# Designing a nanobody against dTDP-glucose 4,6-dehydratase

The target is a bacterial dTDP-glucose 4,6-dehydratase.

Target sequence: MLITRSSNNYGPYQYPEKIIPLFITNAVDDQPLPVYGDGRNVRDWLYVDDNCAGIDLVLREGAPGHVYNVGGGNDVQNLDVTRRILALLGKDERLIRFVTDRPGHDRRYAVDCAKLHGLGWAPRISFETGLERTVEWYVTHPEWWRPIKSGEWRAYYQRQYGDLA

Starting nanobody, numbered sequentially along the chain: EVQLQESGGGLVQAGGSLRLSCAASGSIAGANSAGWYRQAPGKQREVVAVILSNGVPYYVDSVKGRFTISRDNAKNTVYLQMNSLKPEDTAVYYCNVYAYRGGAYEEWGKGTLVTVSS

Every structure and binding outcome here is a prediction from computer modeling, not a measurement.

Round 1. Q: In the binder's CDR2, Tyr58 hydrogen-bonds to the backbone of target Leu88 and rests against Leu89, Val135, Glu136 and Val139. What does Tyr58Ala do?

A: Predicted affinity is about the same, so the starting design remains the reference, the best design so far. Ala58 keeps only the contact with target Val139, which suggests that the ring and its hydrogen bond bring little net benefit.

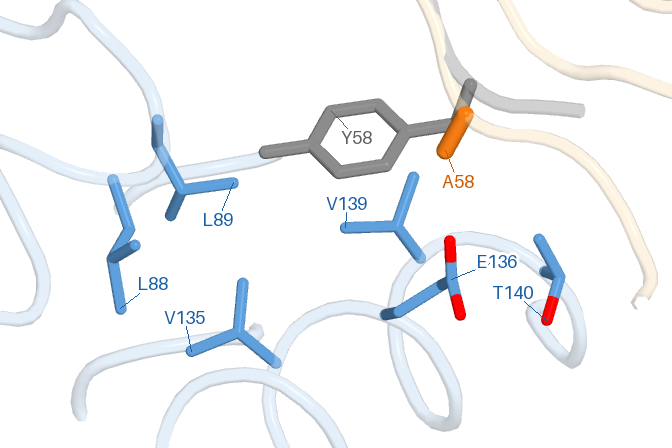
Tyr58Ala, with the old side chain in gray, the new one in orange, and target residues including Leu88, Glu136 and Val139 in blue. Here and below, any dashes link polar atoms that lie close in one sampled model; some don't hold up in repeat predictions, and the text doesn't count them.

Round 2. Q: What if the same binder tyrosine, lying across target Leu89 and Val139, is changed by Tyr58Asn?

A: The variant scores far below the reference and is dropped. The model cannot place it reliably on the target. Since alanine is tolerated, the likely problem is a polar amide sitting among nonpolar side chains, more than the loss of the ring.

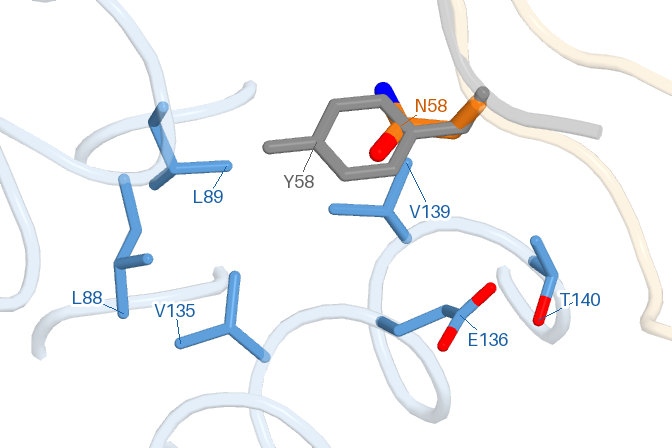
Tyr58Asn beside target Leu88, Leu89, Glu136 and Val139.

Round 3. Q: Binder Val56, also in CDR2, only grazes target Leu89 and Gly90. How does Val56Arg fare?

A: Predicted binding is stronger, and this design becomes the reference. Arg56 lies against target Leu89 and hydrogen-bonds to the backbone of Leu88, while binder Tyr58 loses touch with target Val135. Backbone carbonyls are often exposed where a helix ends, and arginine probably helps by reaching one with a donor group that valine lacks.

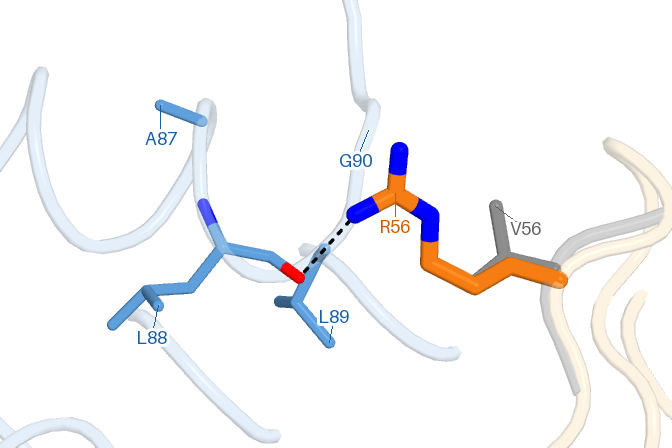
Val56Arg with target Ala87, Leu88, Leu89 and Gly90.

Round 4. Q: Val50 in the binder's CDR2 sits against Val139 on a target helix. What follows from Val50Trp?

A: It is predicted to destabilize the complex severely, and valine stays. No trustworthy bound arrangement emerges. A plausible reading is that the surfaces already meet closely here, leaving no room for tryptophan's large ring system.

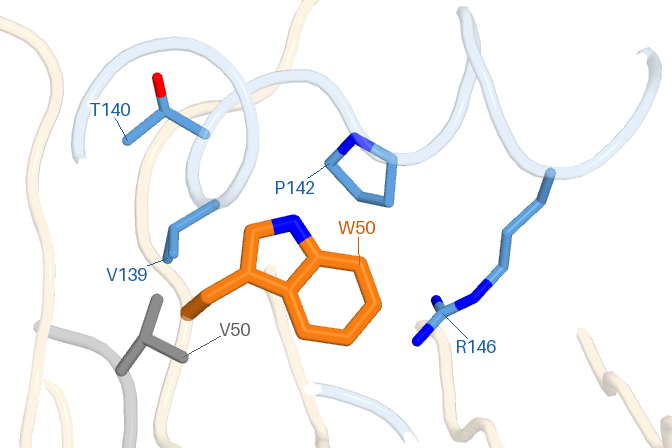
Val50Trp near target Val139, Thr140, Pro142 and Arg146.

Round 5. Q: The binder's CDR2 residue Ser53 hydrogen-bonds to Asp30 and Lys91, which lie in separate target loops. What is the effect of Ser53Tyr?

A: Predicted affinity falls steeply, so the reference is unchanged. The variant's position on the target is uncertain. Tyrosine still has a hydroxyl, but carries it much farther from the backbone, probably overshooting the partners that serine reaches.

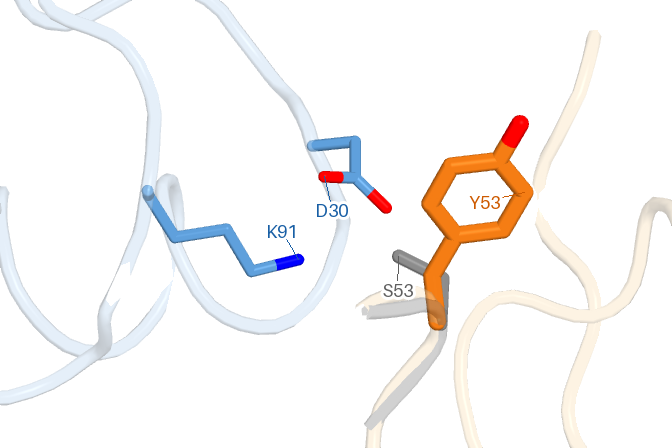
Ser53Tyr laid onto the earlier design's pose, with target Asp30 and Lys91.

Round 6. Q: How does Ser53Phe play out at that same link between the binder and target Asp30 and Lys91?

A: This too scores far below the reference and is discarded, again without a dependable model of the complex. Phenylalanine's side chain cannot replace serine's hydrogen bonds. Together, the aromatic variants suggest a tight polar site where a ring does not fit, with or without a hydroxyl.

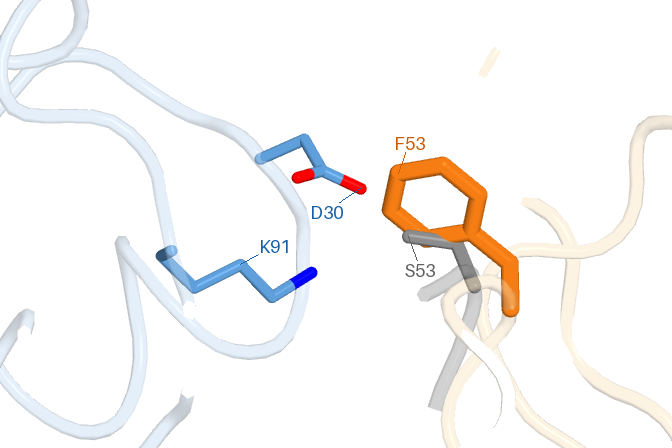
Ser53Phe next to target Asp30 and Lys91.

Round 7. Q: Binder Leu52, in CDR2, makes only glancing contact with target Val28, Leu89, Lys91 and Val139. What happens with Leu52Tyr?

A: Predicted binding is much weaker, and leucine is retained. The model settles on no convincing placement. Light contact need not mean spare room, and a longer, rigid aromatic side chain may crowd this largely nonpolar spot.

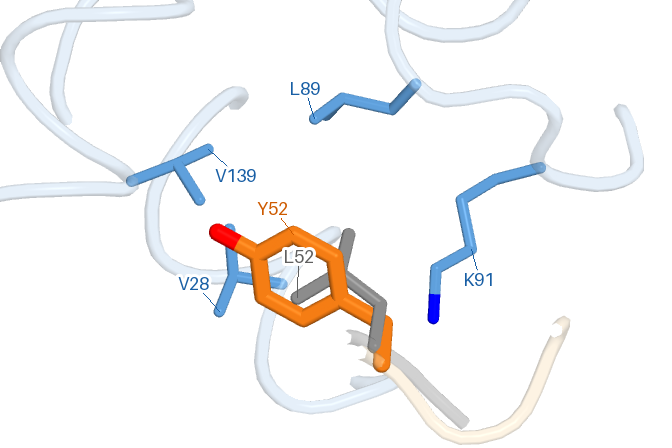
Leu52Tyr overlaid on the earlier design's pose, among target Val28, Leu89, Lys91 and Val139.

Round 8. Q: At the end of the binder's CDR2, Tyr59 just brushes target Glu136 and Thr140. What does Tyr59Ala change?

A: The substitution is predicted to stabilize the complex and joins Val56Arg in the reference. Ala59 itself hardly meets target Thr140, but the neighboring binder framework residue, Val60, now presses against that threonine. The benefit may be indirect, with removal of the ring letting this stretch settle closer to the target helix.

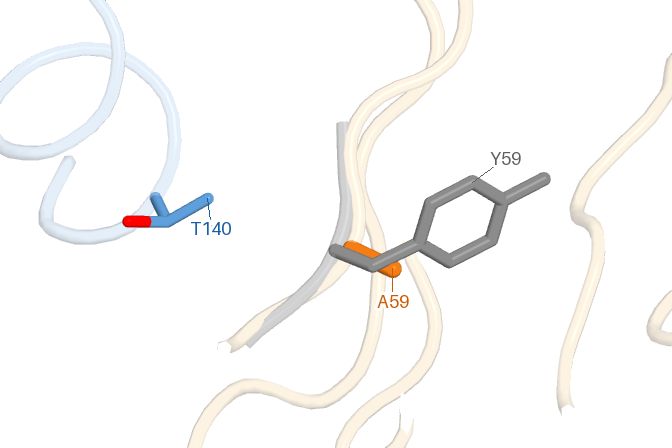
Tyr59Ala with target Thr140.

Round 9. Q: In the binder's CDR3, Tyr98 leans on target Asp29 and Arg146. What comes of Tyr98Arg?

A: Predicted affinity falls sharply, and the substitution is set aside. Arg98 contacts target Pro142 and Arg146, bringing like charges close together. Binder Ser33 loses its hydrogen bond to target Arg146, although binder Tyr100 gains a contact with target Asp29. Repulsion between the arginines and the lost bond probably outweigh the new packing.

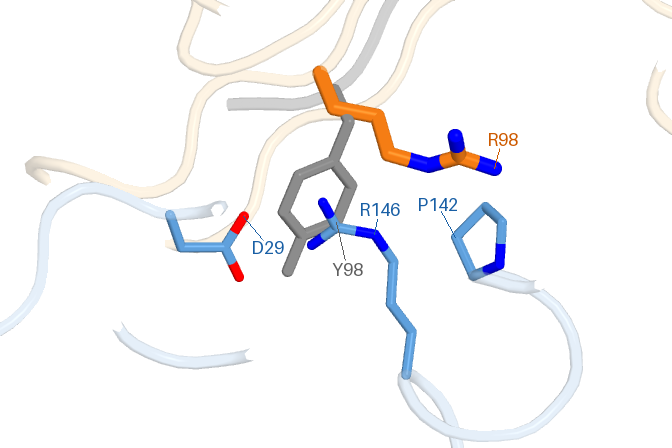
Tyr98Arg alongside target Asp29, Pro142 and Arg146.

Round 10. Q: With binder Tyr98 still spanning target Asp29 and Arg146, how does Tyr98Pro compare?

A: It scores below the reference, so tyrosine stays. Pro98 touches target Arg146 but not Asp29, and binder Asn32 loses its hydrogen bond to target Asp30. Binder Arg56 gains one to the backbone of target Leu89, apparently too little to compensate. Neither replacement at position 98 touches Asp29, suggesting that the broad, uncharged ring is useful as a bridge.

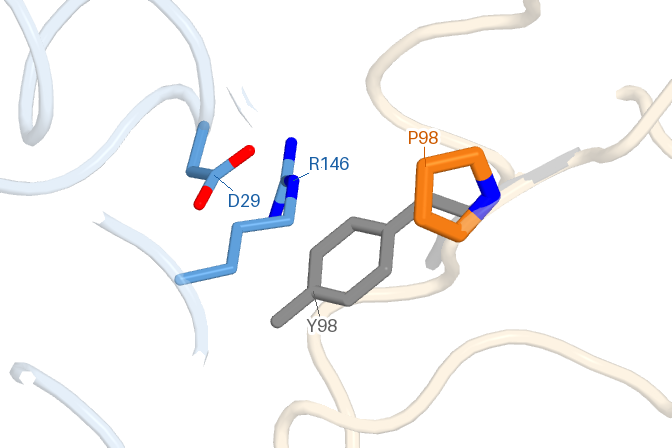
Tyr98Pro with target Asp29 and Arg146.

Round 11. Q: Binder Tyr58 now contacts target Glu136 and Val139 and still hydrogen-bonds to the Leu88 backbone. What does Tyr58Asp do?

A: Predicted binding is far weaker, and the reference stands. There is no reliable bound structure to inspect. As with asparagine, burying a short polar group near target Val139 is probably costly, and aspartate's negative charge may also repel Glu136.

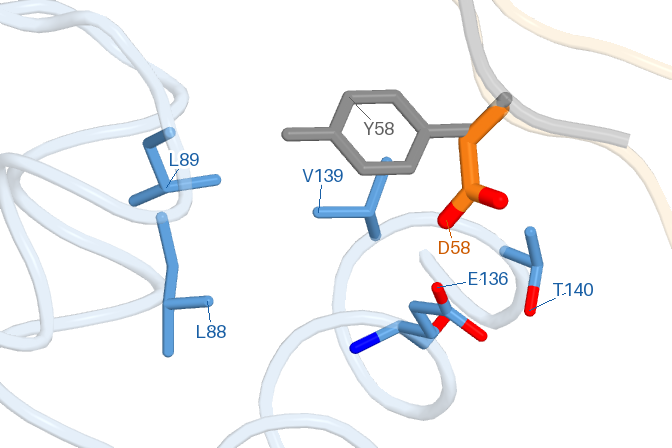
Tyr58Asp superimposed on the earlier design's pose, near target Leu88, Leu89, Glu136 and Val139.

Round 12. Q: Asn54 in the binder's CDR2 hydrogen-bonds to the target backbone at Leu89 and Gly90. What is the result of Asn54His?

A: The variant scores far below the reference and is not kept. His54 touches and hydrogen-bonds to target Gly90, but the bond to Leu89 disappears, as does the one between binder Ser33 and target Arg146. The ring may fit this backbone poorly enough to disturb other parts of the interface.

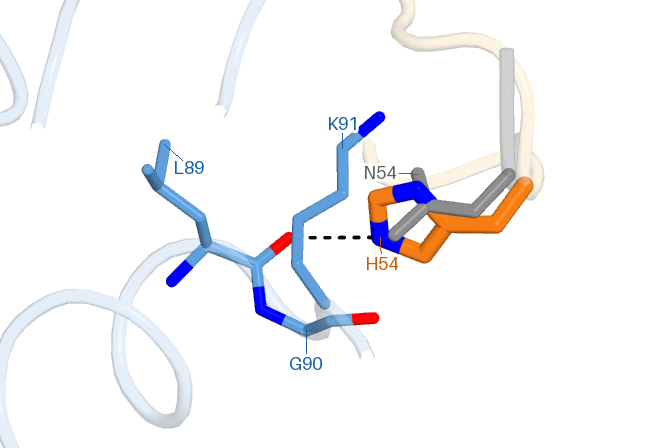
Asn54His beside target Leu89, Gly90 and Lys91.

Round 13. Q: In the current reference, binder Leu52 rests against target Lys91. How does Leu52Ser fare?

A: It is predicted to destabilize the complex greatly, so Leu52 remains. The model gives no clear binding arrangement. With both small serine and large tyrosine disfavored, the position seems to call for a medium-sized nonpolar side chain.

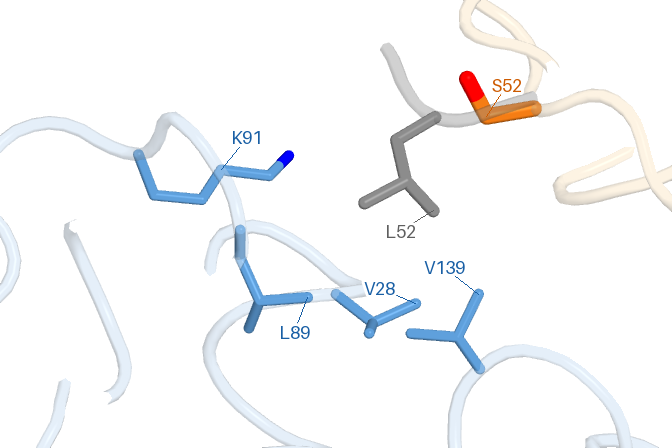
Leu52Ser among target Val28, Leu89, Lys91 and Val139.

Round 14. Q: Asn54Gln lengthens the binder side chain that bonds to the backbone of target Leu89 and Gly90. What is its effect?

A: Predicted affinity falls a long way, and asparagine stays. Gln54 gives up those hydrogen bonds and lies against target Lys91 instead. Because the amide group is unchanged, the loss probably comes from geometry: an extra methylene carries it out of register with the backbone.

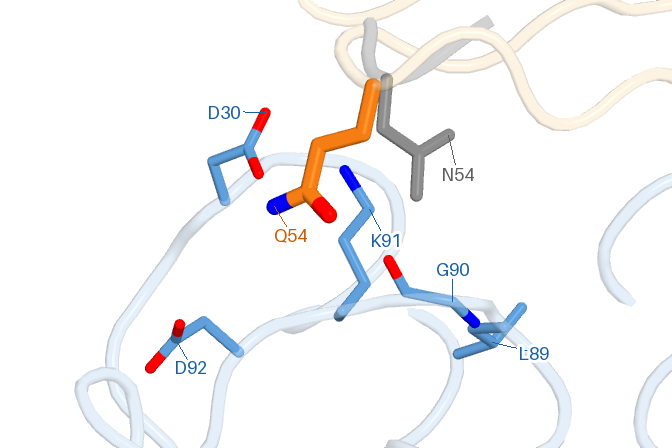
Asn54Gln with target Asp30, Leu89, Gly90, Lys91 and Asp92.

Round 15. Q: Tyr100 in the binder's CDR3 touches target Gln31 and Arg154, and hydrogen-bonds to the latter. What happens with Tyr100Lys?

A: Predicted affinity rises, and the substitution enters the reference. Lys100 retains only the contact with target Gln31, so the contacts do not explain the gain. A positive charge may suit the region around target Asp29 and Asp30, but no salt bridge to either appears.

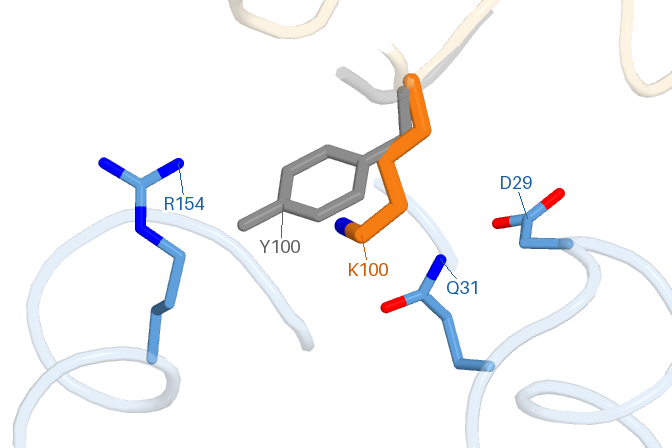
Tyr100Lys near target Asp29, Gln31 and Arg154.

Round 16. Q: Binder Tyr58 bonds to the backbone of target Leu88 and lies against Glu136 and Val139. What does removing its hydroxyl with Tyr58Phe do?

A: Predicted binding is essentially unchanged, and the reference keeps tyrosine. Phe58 loses the hydrogen bond but contacts target Leu89 as well as Glu136 and Val139. Binder Leu52 and Asn54 also pick up contacts with target Leu89 and Lys91, respectively. As the alanine variant suggests, the hydroxyl looks dispensable.

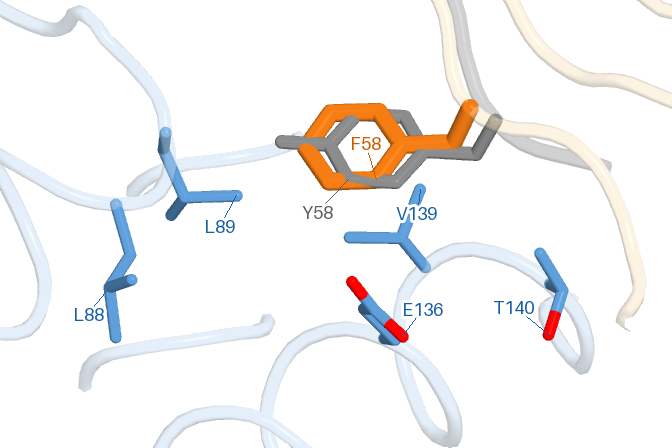
Tyr58Phe alongside target Leu88, Leu89, Glu136 and Val139.

Round 17. Q: In this reference, binder Leu52 only skims target Val28, Leu89, Lys91 and Val139. How does Leu52Ile compare?

A: The two designs score about level, so leucine is carried forward. Ile52 sits more firmly against target Leu89 and Lys91, with no clear predicted benefit. Set beside the serine and tyrosine results, this suggests that size and nonpolar character matter more here than branching.

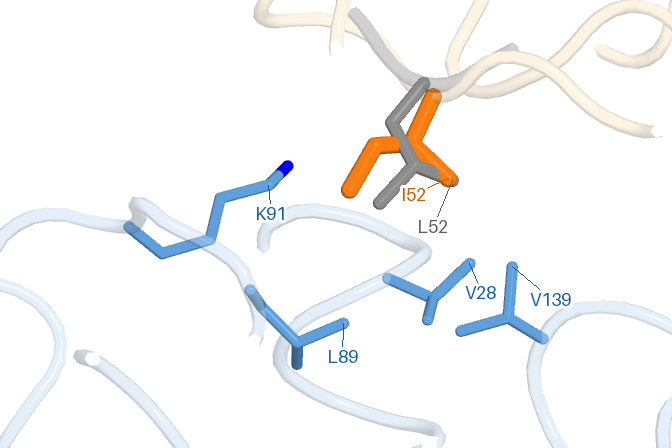
Leu52Ile with target Val28, Leu89, Lys91 and Val139.

Round 18. Q: Asn32 in the binder's CDR1 nestles against target Asp29, hydrogen-bonding to its backbone and to Asp30. What follows from Asn32Arg?

A: Predicted binding is weaker, and the substitution is dropped. Arg32 still touches target Asp29 but makes none of those hydrogen bonds, and binder Lys100 loses contact with target Gln31. Although its charge complements the aspartates, arginine is probably too long to reproduce asparagine's close fit.

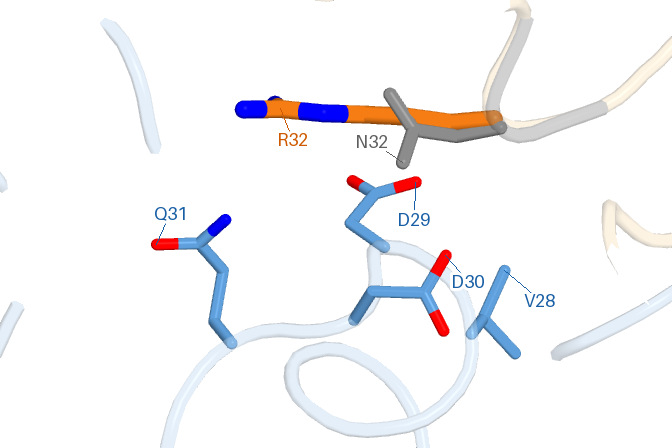
Asn32Arg beside target Val28, Asp29, Asp30 and Gln31.

The best design overall is the reference from round 15, Val56Arg/Tyr59Ala/Tyr100Lys. Its predicted binding is far stronger than that of the starting nanobody, and its interface is modeled with confidence.

Final sequence: EVQLQESGGGLVQAGGSLRLSCAASGSIAGANSAGWYRQAPGKQREVVAVILSNGRPYAVDSVKGRFTISRDNAKNTVYLQMNSLKPEDTAVYYCNVYAKRGGAYEEWGKGTLVTVSS

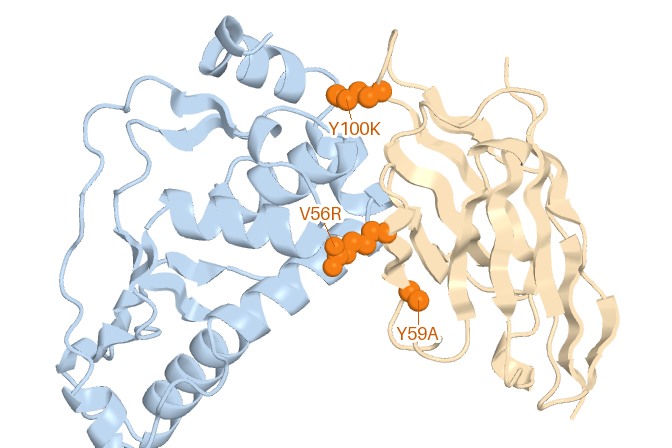
The whole final complex, with the target in pale blue, the binder in pale orange and the Val56Arg/Tyr59Ala/Tyr100Lys side chains as orange spheres.

So what does this target want from a binder? The predictions favor short polar side chains where the binder meets the target's loops. Binder Asn32 bonds to target Asp29 and Asp30, Ser53 to target Asp30 and Lys91, and Asn54 to the target backbone at Leu89 and Gly90. Every larger replacement tried at these positions lowers predicted affinity, even glutamine for asparagine.

Around target Leu89 and Val139, the predictions favor nonpolar packing of suitable size: valine at binder position 50, and leucine or isoleucine at 52. Position 58 accepts tyrosine, phenylalanine or alanine. In CDR3, tyrosine is preferred at 98, bridging target Asp29 and Arg146. The final model also pairs binder Ser33 with target Arg146, binder Val47 and Val60 with target Thr140, and binder Lys64 with target Glu136 in a salt bridge, though no substitution tests these directly.

The predicted gains come from arginine at binder position 56, which in the final model lies along target Leu89 and Gly90, from a small side chain at 59, and from lysine at 100. The choices to avoid, by the same predictions, are bulky aromatics at 50, 52 and 53, short polar side chains at 52 and 58, and either proline or a positive charge at 98, next to target Arg146.